Interviewer: What chemical problem does this site on peptide methionine sulfoxide reductase MsrB pose?

Designer: It mixes aromatic and sulfur-containing side chains with acidic residues and exposed backbone, so a binder has to cover greasy surfaces while satisfying polar groups nearby. All structures and binding changes here are computed, and none is confirmed by measurement.

Interviewer: The target sequence is: MTQDAHSLDSAHDIPSDSSTVSSSDSTTNYKTLSDENWKAKLSAEEYRVLRRQGTERPYTGVYEQFWEAGTYVCKGCGAELFRSETKFDAGCGWPSFYEGIASDRIREIKDYSHGMIRIEARCARCDGHLGHVFDDGPKPTGLRYCINSVSLGFMKAEE

The starting minibinder is: MKKISEKSAEEFLERLKNIPDEGARKFAINALASQLIEPEKLEEVVEALKRLKENPEEAKEALKKLGGEEEIEDFIKMPISELKKKYPLYP

Computed backbone of the complex, before any changes:
């Protein structure tokens, strides 16, 4: 006479968690982080560019002449912004991309501050300043996302 | 600034017509705009310049209304690669 307990549910009852990633990134509301939190999180130069709309000096950024395969992410919040496949050499002293990684990852805002129509590019998740978008880029889009290297991190493609 | 003369406007527009790469042509327009076009006129003047092929008289008249007779010389004479260094469009 044997009485076996019914085997309980499979591991599939573990909560649906599209977030096998670090929960700190997926649960953080980056748009409500205080200025002091940003200053603690970022280097002085990263803060100046991402949060105060500064501009890095031309030809000084780590990604200006950088051609490794992978994904560029927001330095402030880690959101994916650009694929390496859309990077091109614009000859202007900053890393340039002809297209964002997806339509909802970069927020574009009209900016009249320099005597021409400029379109500011911001990270859609944390609102960090990335750079500007121009219409003098290559095919297929005709766009040039001119981006501060300081606003970017890089995730190398898996081999 | 002195108004742009008809001669200088014609020289700049002729230069634009002879730039084969569309991106380089648009860069020259954008860089000139960053230096010479008042913000409230920006959209209209830049669009007129970018439609040079379709309406060259409109582009010429738009330029002649701007100041910058001495300043436009760079945009007439300077190679595009040097314009990018002197008048970078900042991120």
């Amino acid at each position: 006479m044997t009485q076996d307990a019914h085997s309980l549910d499979s591991a599939h009852d573990i909560p649906s968690d599209s977030s096998t990633v670090s929960s700190s990134d997926s649960t953080t509301n980056y748009k409500t982080l205080s200025d002091e939190n940003w200053k603690a999180k970022l280097s002085a130069e990263e803060y100046r560019v991402l949060r105060r709309q500064g501009t890095e000096r031309p030809y000084t950024g780590v990604y200006e002449q950088f051609w490794e395969a992978g994904t560029y992410v927001c330095k402030g919040c880690g959101a994916e912004l650009f694929r390496s496949e859309t990077k091109f050499d614009a000859g202007c002293g900053w890393p340039s991309f002809y297209e964002g990684i997806a339509s909802d990852r970069i927020r574009e805002i009209k900016d009249y501050s320099h005597g021409m129509i400029r379109i500011e590019a911001r990270c859609a998740r944390c609102d960090g300043h990335l750079g500007h978008v121009f219409d003098d880029g290559p095919k297929p889009t005709g766009l040039r996302y001119c981006i501060n290297s300081v606003s970017l991190g890089f995730m190398k493609a898996e081999e | 600034m002195k108004k742009i003369s008809e001669k200088s406007a014609e020289e700049f527009l002729e230069r634009l017509k002879n730039i084969p790469d569309e991106g380089a042509r648009k860069f020259a327009i954008n860089a000139l705009a960053s230096q010479l076009i008042e913000p409230e006129k920006l959209e209209e003047v830049v669009e007129a310049l970018k439609r040079l092929k379709e309406n060259p008289e409109e582009a010429k008249e738009a330029l002649k209304k701007l100041g910058g007779e001495e300043e436009i010389e760079d945009f007439i004479k300077m190679p595009i690669s040097e314009l990018k260094k002197k008048y970078p469009l900042y991120p």

Substitutions are always in the binder. First comes K50R, where K50, in helix 3, forms a salt bridge with target D135. Which way does affinity move?

Designer: Predicted affinity stays about level. Arginine keeps the bridge, so either positive side chain seems to serve. The starting design remains the current lead.

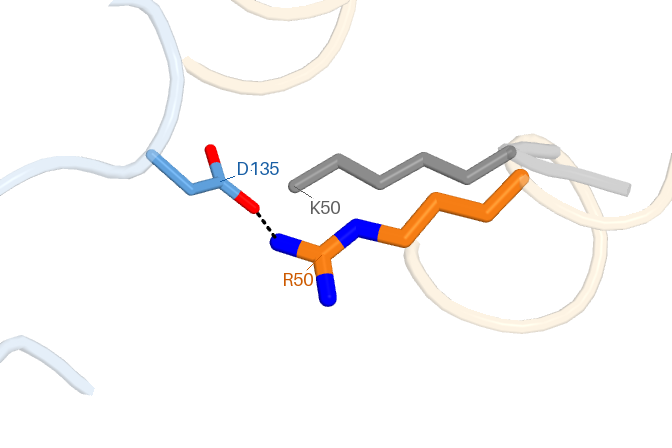
K50R beside target D135, with the old side chain gray, the new one orange and target residues blue. Each close-up shows one of several predicted models, with close polar atoms joined by dashes; the text counts only contacts that most of the models share.

Interviewer: Next is L42F/K84Y/P91K. L42 lies against target G115, M116 and I117; K84 hydrogen-bonds to target A90's backbone and touches C92; the terminal P91 nestles among target T55, W94, G131, C146, I147 and N148. Is this an improvement?

Designer: No, a large predicted regression, with no reliable bound arrangement. Lysine may suit proline's snug site poorly, but the substitutions cannot be separated.

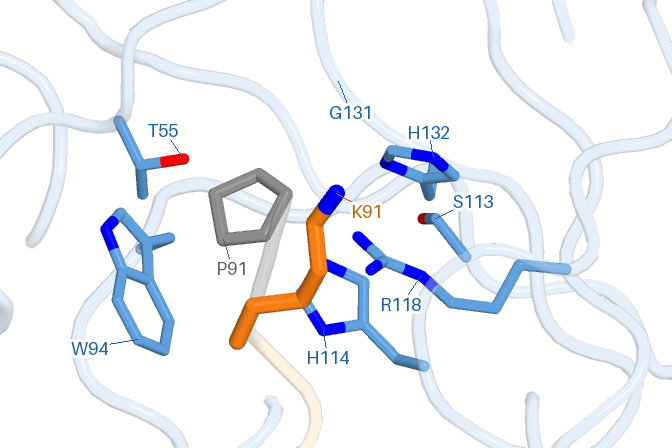
P91K, overlaid on the earlier pose, with target T55, W94, R118 and H132.

Interviewer: A33, in helix 2, only grazes target G115 and M116. Tell me plainly whether A33E helps or harms.

Designer: It harms predicted binding. Glutamate merely brushes M116, and among the lost contacts is binder K50's bridge to target D135. A larger, charged group here may nudge the helices out of place.

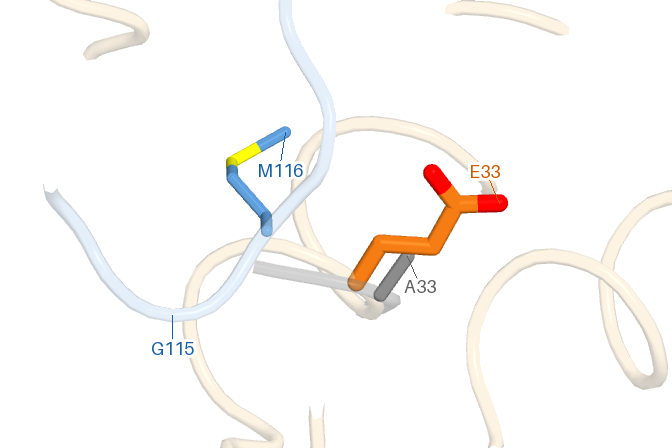
A33E near target G115 and M116.

Interviewer: G23 skims target D136 and G137, F27 rests on D136, and Y90 lies against target T55 and W94 while its backbone bonds to R118. Does G23K/F27R/Y90F impair binding?

Designer: Yes, severely in the prediction, and no dependable pose emerges. Adding positive charge near an aspartate sounds attractive, but there are no trustworthy contacts to show what goes wrong.

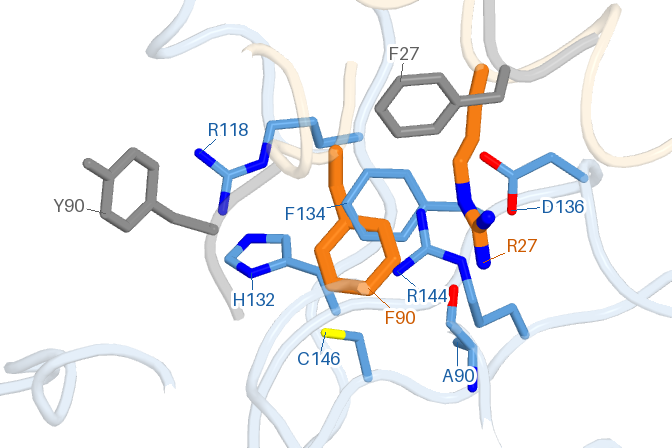
Y90F and F27R, overlaid on the earlier pose, with target R118, F134 and D136.

Interviewer: P91G alone removes the ring that sits against target W94, C146 and their neighbors. Where does affinity go?

Designer: Sharply downward, as modelled. Glycine keeps proline's backbone hydrogen bond to target T55 and adds one to H132, but the packing disappears. The ring's nonpolar surface and rigidity probably matter more than the extra bond.

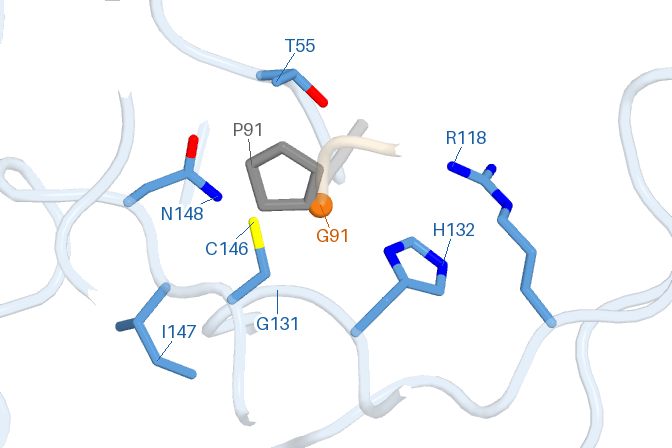
P91G among target T55, H132, C146, I147 and N148.

Interviewer: L89, in the same tail, leans on target F134. Does L89V improve binding?

Designer: No, predicted binding is far weaker. Valine still reaches F134, but binder Y90 loses target T55, P91 loses G131 and N30 loses M116. The shorter, beta-branched side chain may change how the tail settles.

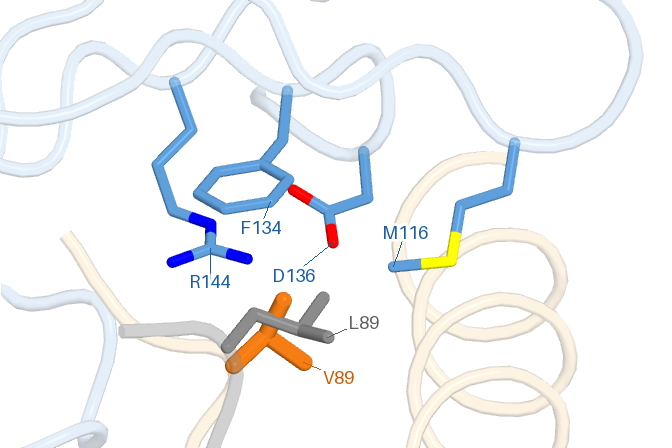
L89V beside target F134 and M116.

Interviewer: K26 lies along target D135 and D136, K50 pairs with D135, and Y90 covers target T55 and W94. Does K26S/K50R/Y90N help or harm?

Designer: It does substantial harm to computed binding. Serine bonds to D135's backbone and arginine holds the bridge, while asparagine keeps W94 and the backbone bond to R118 but loses T55. K50R alone is neutral, so suspicion falls on losing the lysine at 26, the aromatic ring at 90, or both.

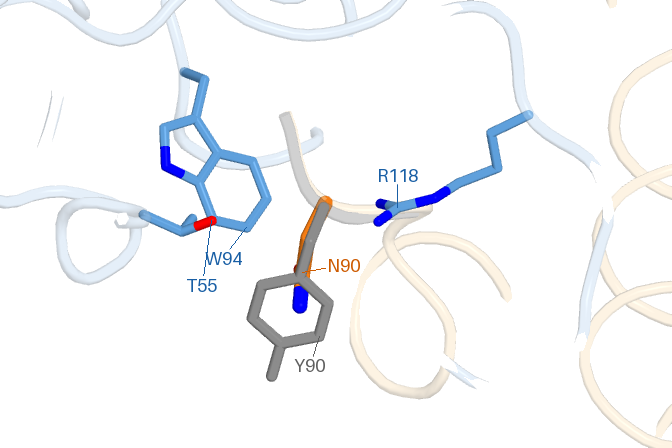
Y90N with target T55, W94 and R118.

Interviewer: K50I replaces the partner of target D135 with a hydrocarbon side chain. Is binding impaired?

Designer: Yes, heavily in the model, which finds no convincing pose. Isoleucine cannot form a salt bridge. Since lysine and arginine both serve, positive charge is probably what this position needs.

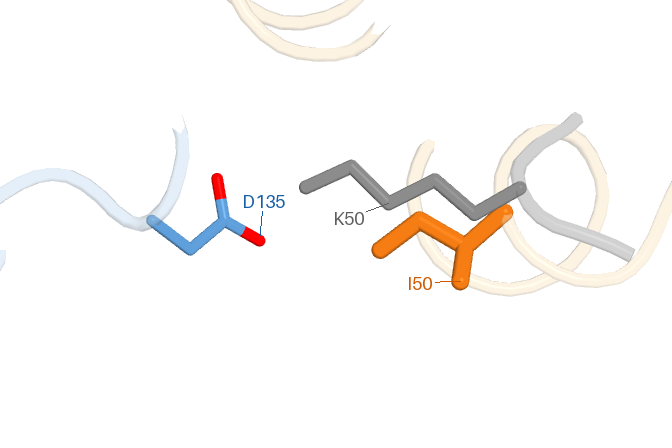
K50I near target D135.

Interviewer: K26 contacts target D135 and D136, I37 grazes target G115, and P88 rests on target W94. Which direction does K26E/I37L/P88V take affinity?

Designer: Far downward, by prediction, with the placement left uncertain. Glutamate beside those aspartates could be repelled, though either accompanying substitution may contribute.

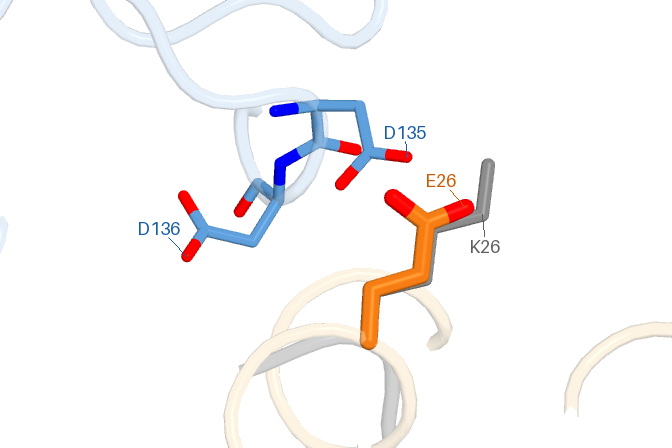
K26E, overlaid on the earlier pose, beside target D135 and D136.

Interviewer: L42 presses against the target's G115, M116 and I117 loop. Is L42Q an improvement?

Designer: Yes, a predicted improvement. Glutamine still touches M116 and now hydrogen-bonds to the backbone of G115 and I117, while binder L89 gains contact with M116. The amide probably satisfies exposed backbone groups that leucine can only cover. This becomes the current lead.

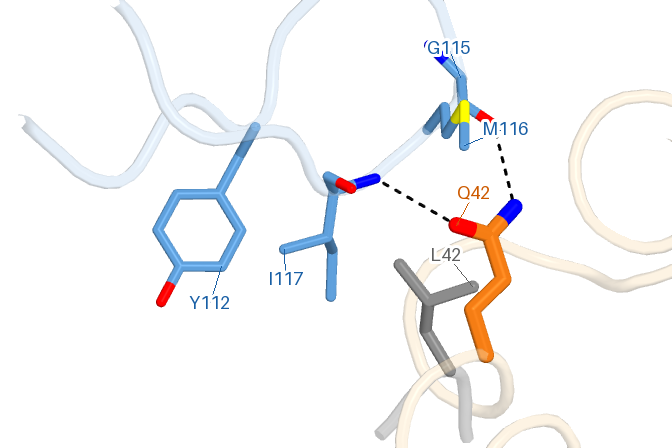
L42Q against target G115, M116 and I117.

Interviewer: On that lead, E38 has no lasting target contact, P39 touches target G115, and K50 bridges to D135. Does E38P/P39L/K50R help or harm?

Designer: It helps, according to the prediction. L39 lies against target M116 and I117, R50 keeps the bridge, and P38 makes no persistent contact. Leucine's nonpolar coverage is a plausible cause, and proline may steady the entry to helix 3, but neither is isolated. All three join L42Q in the current lead.

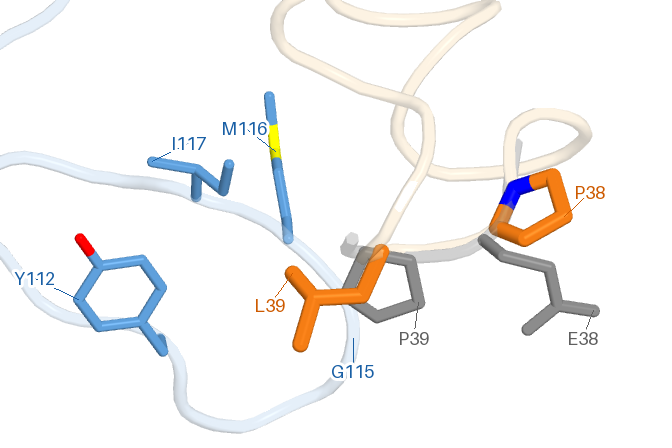
P39L and E38P near target G115, M116 and I117.

Interviewer: F27 now touches target C92 and D136, K85 grazes target Y59, and P88 sits on W94. Does F27Y/K85W/P88V impair binding?

Designer: Yes, predicted binding falls steeply. Tyrosine keeps D136 but loses C92, tryptophan finds no steady partner, and valine still meets W94. These modest contact changes do not really explain so large a drop.

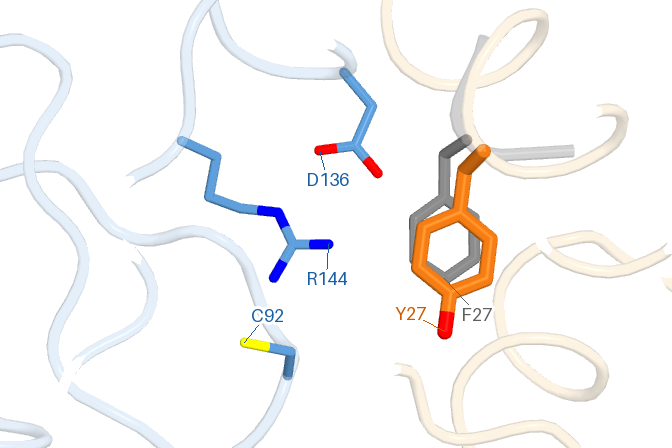
F27Y near target C92, D136 and R144.

Interviewer: F27 has those same partners, N30 hydrogen-bonds to target D135 and D136, and P91 fills its site by target W94. How does affinity move with F27L/N30H/P91A?

Designer: A long way down in the model. Leucine loses C92, while histidine keeps the hydrogen bonds and adds packing. Alanine gains a backbone bond to target H132 but no longer packs against T55 or N148. That echoes P91G, although alanine may share the blame.

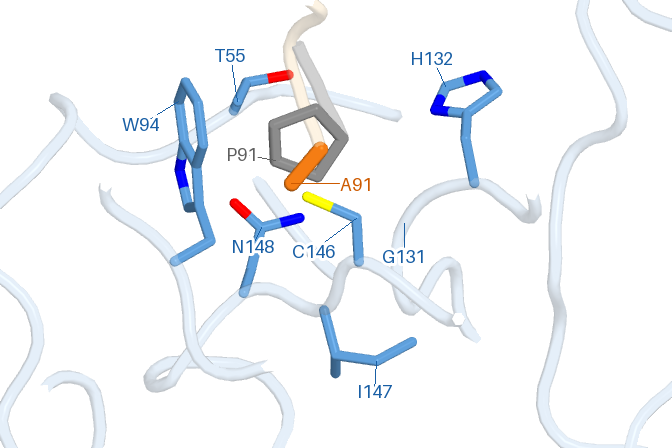
P91A among target T55, W94, H132, C146 and N148.

Interviewer: F27L/P88G/Y90P changes the phenylalanine on target C92 and D136, the proline on W94, and the tyrosine on T55 and W94. Is it an improvement?

Designer: No, a major predicted regression. L27 loses C92, G88 hardly reaches W94, and P90 loses T55 despite keeping its backbone bond to R118. Thinner coverage around W94 is one likely contributor.

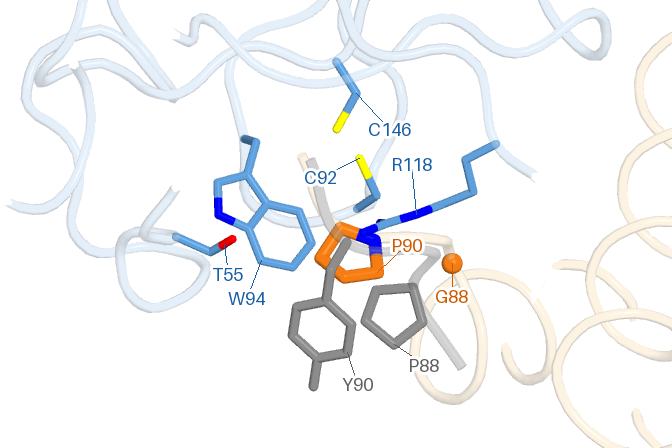
Y90P and P88G with target T55, W94 and R118.

Interviewer: In the current lead, L89 contacts target M116 and F134. Does L89D help or harm?

Designer: It greatly harms predicted binding. Aspartate still touches F134 and gains a salt bridge with target R144, but it loses M116 and sits near the negative D136. Taken with L89V, this suggests that both leucine's shape and its nonpolar character matter.

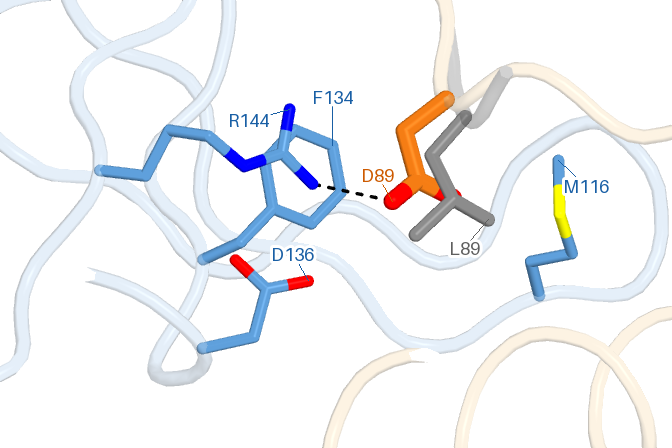
L89D among target M116, F134, D136 and R144.

Interviewer: K26 lies along target D135 and D136, N30 hydrogen-bonds to them, and Q42 bonds to the backbone of target G115 and I117. Does K26R/N30R/Q42A impair binding?

Designer: Yes, the predicted loss is large. R26 gains a bridge to D135, but R30 trades its hydrogen bonds for contact with M116, and A42 barely reaches that methionine. The new bridge apparently cannot offset the lost amide bonds.

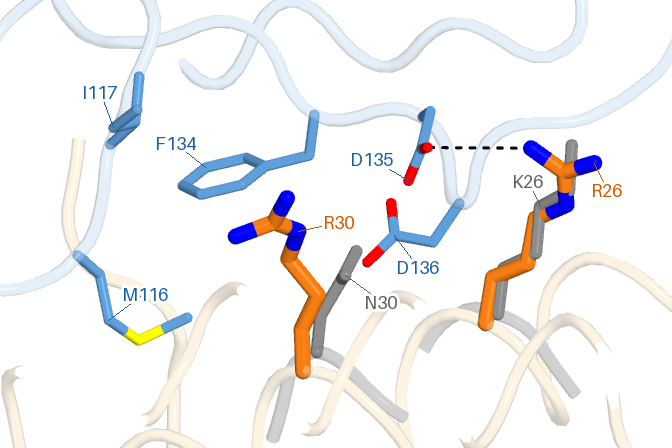
K26R and N30R near target M116, D135 and D136.

Interviewer: Which design comes out best overall?

Designer: The one carrying E38P/P39L/L42Q/K50R, with a confidently modelled interface and far better predicted binding than the start.

Its sequence is: MKKISEKSAEEFLERLKNIPDEGARKFAINALASQLIPLEKQEEVVEALRRLKENPEEAKEALKKLGGEEEIEDFIKMPISELKKKYPLYP

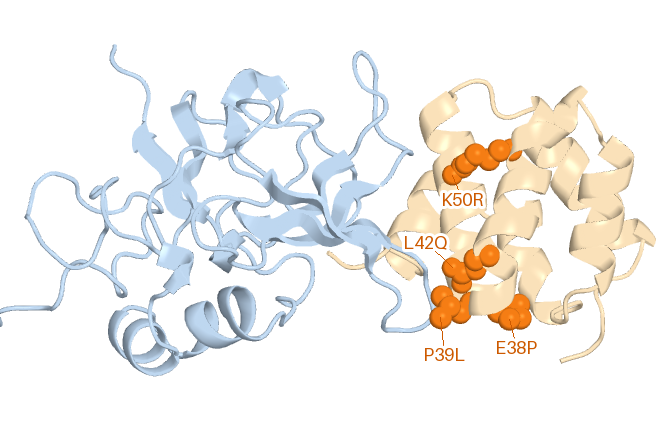
The final complex, with the target pale blue, the binder pale orange and side chains that differ from the start as orange spheres.

Interviewer: What does this target want from a binder?

Designer: The predictions favor a closely fitted tail, with proline at binder position 91 against target W94 and C146, and leucine at 89 against M116 and F134. Binder P88 and Y90 also cover W94, though they are only ever changed alongside other residues.

At the target's G115 to I117 loop, they favor glutamine at binder position 42 to bond to the backbone, probably helped by leucine at 39. Target D135 calls for lysine or arginine at binder position 50, with K26, F27 and N30 retained around the acidic loop on less direct evidence.

They argue against trimming the side chains at binder positions 89 and 91, removing the charge at 50, or placing an acid at 33 or 89. A new hydrogen bond or salt bridge is not expected to pay off here if it costs close packing.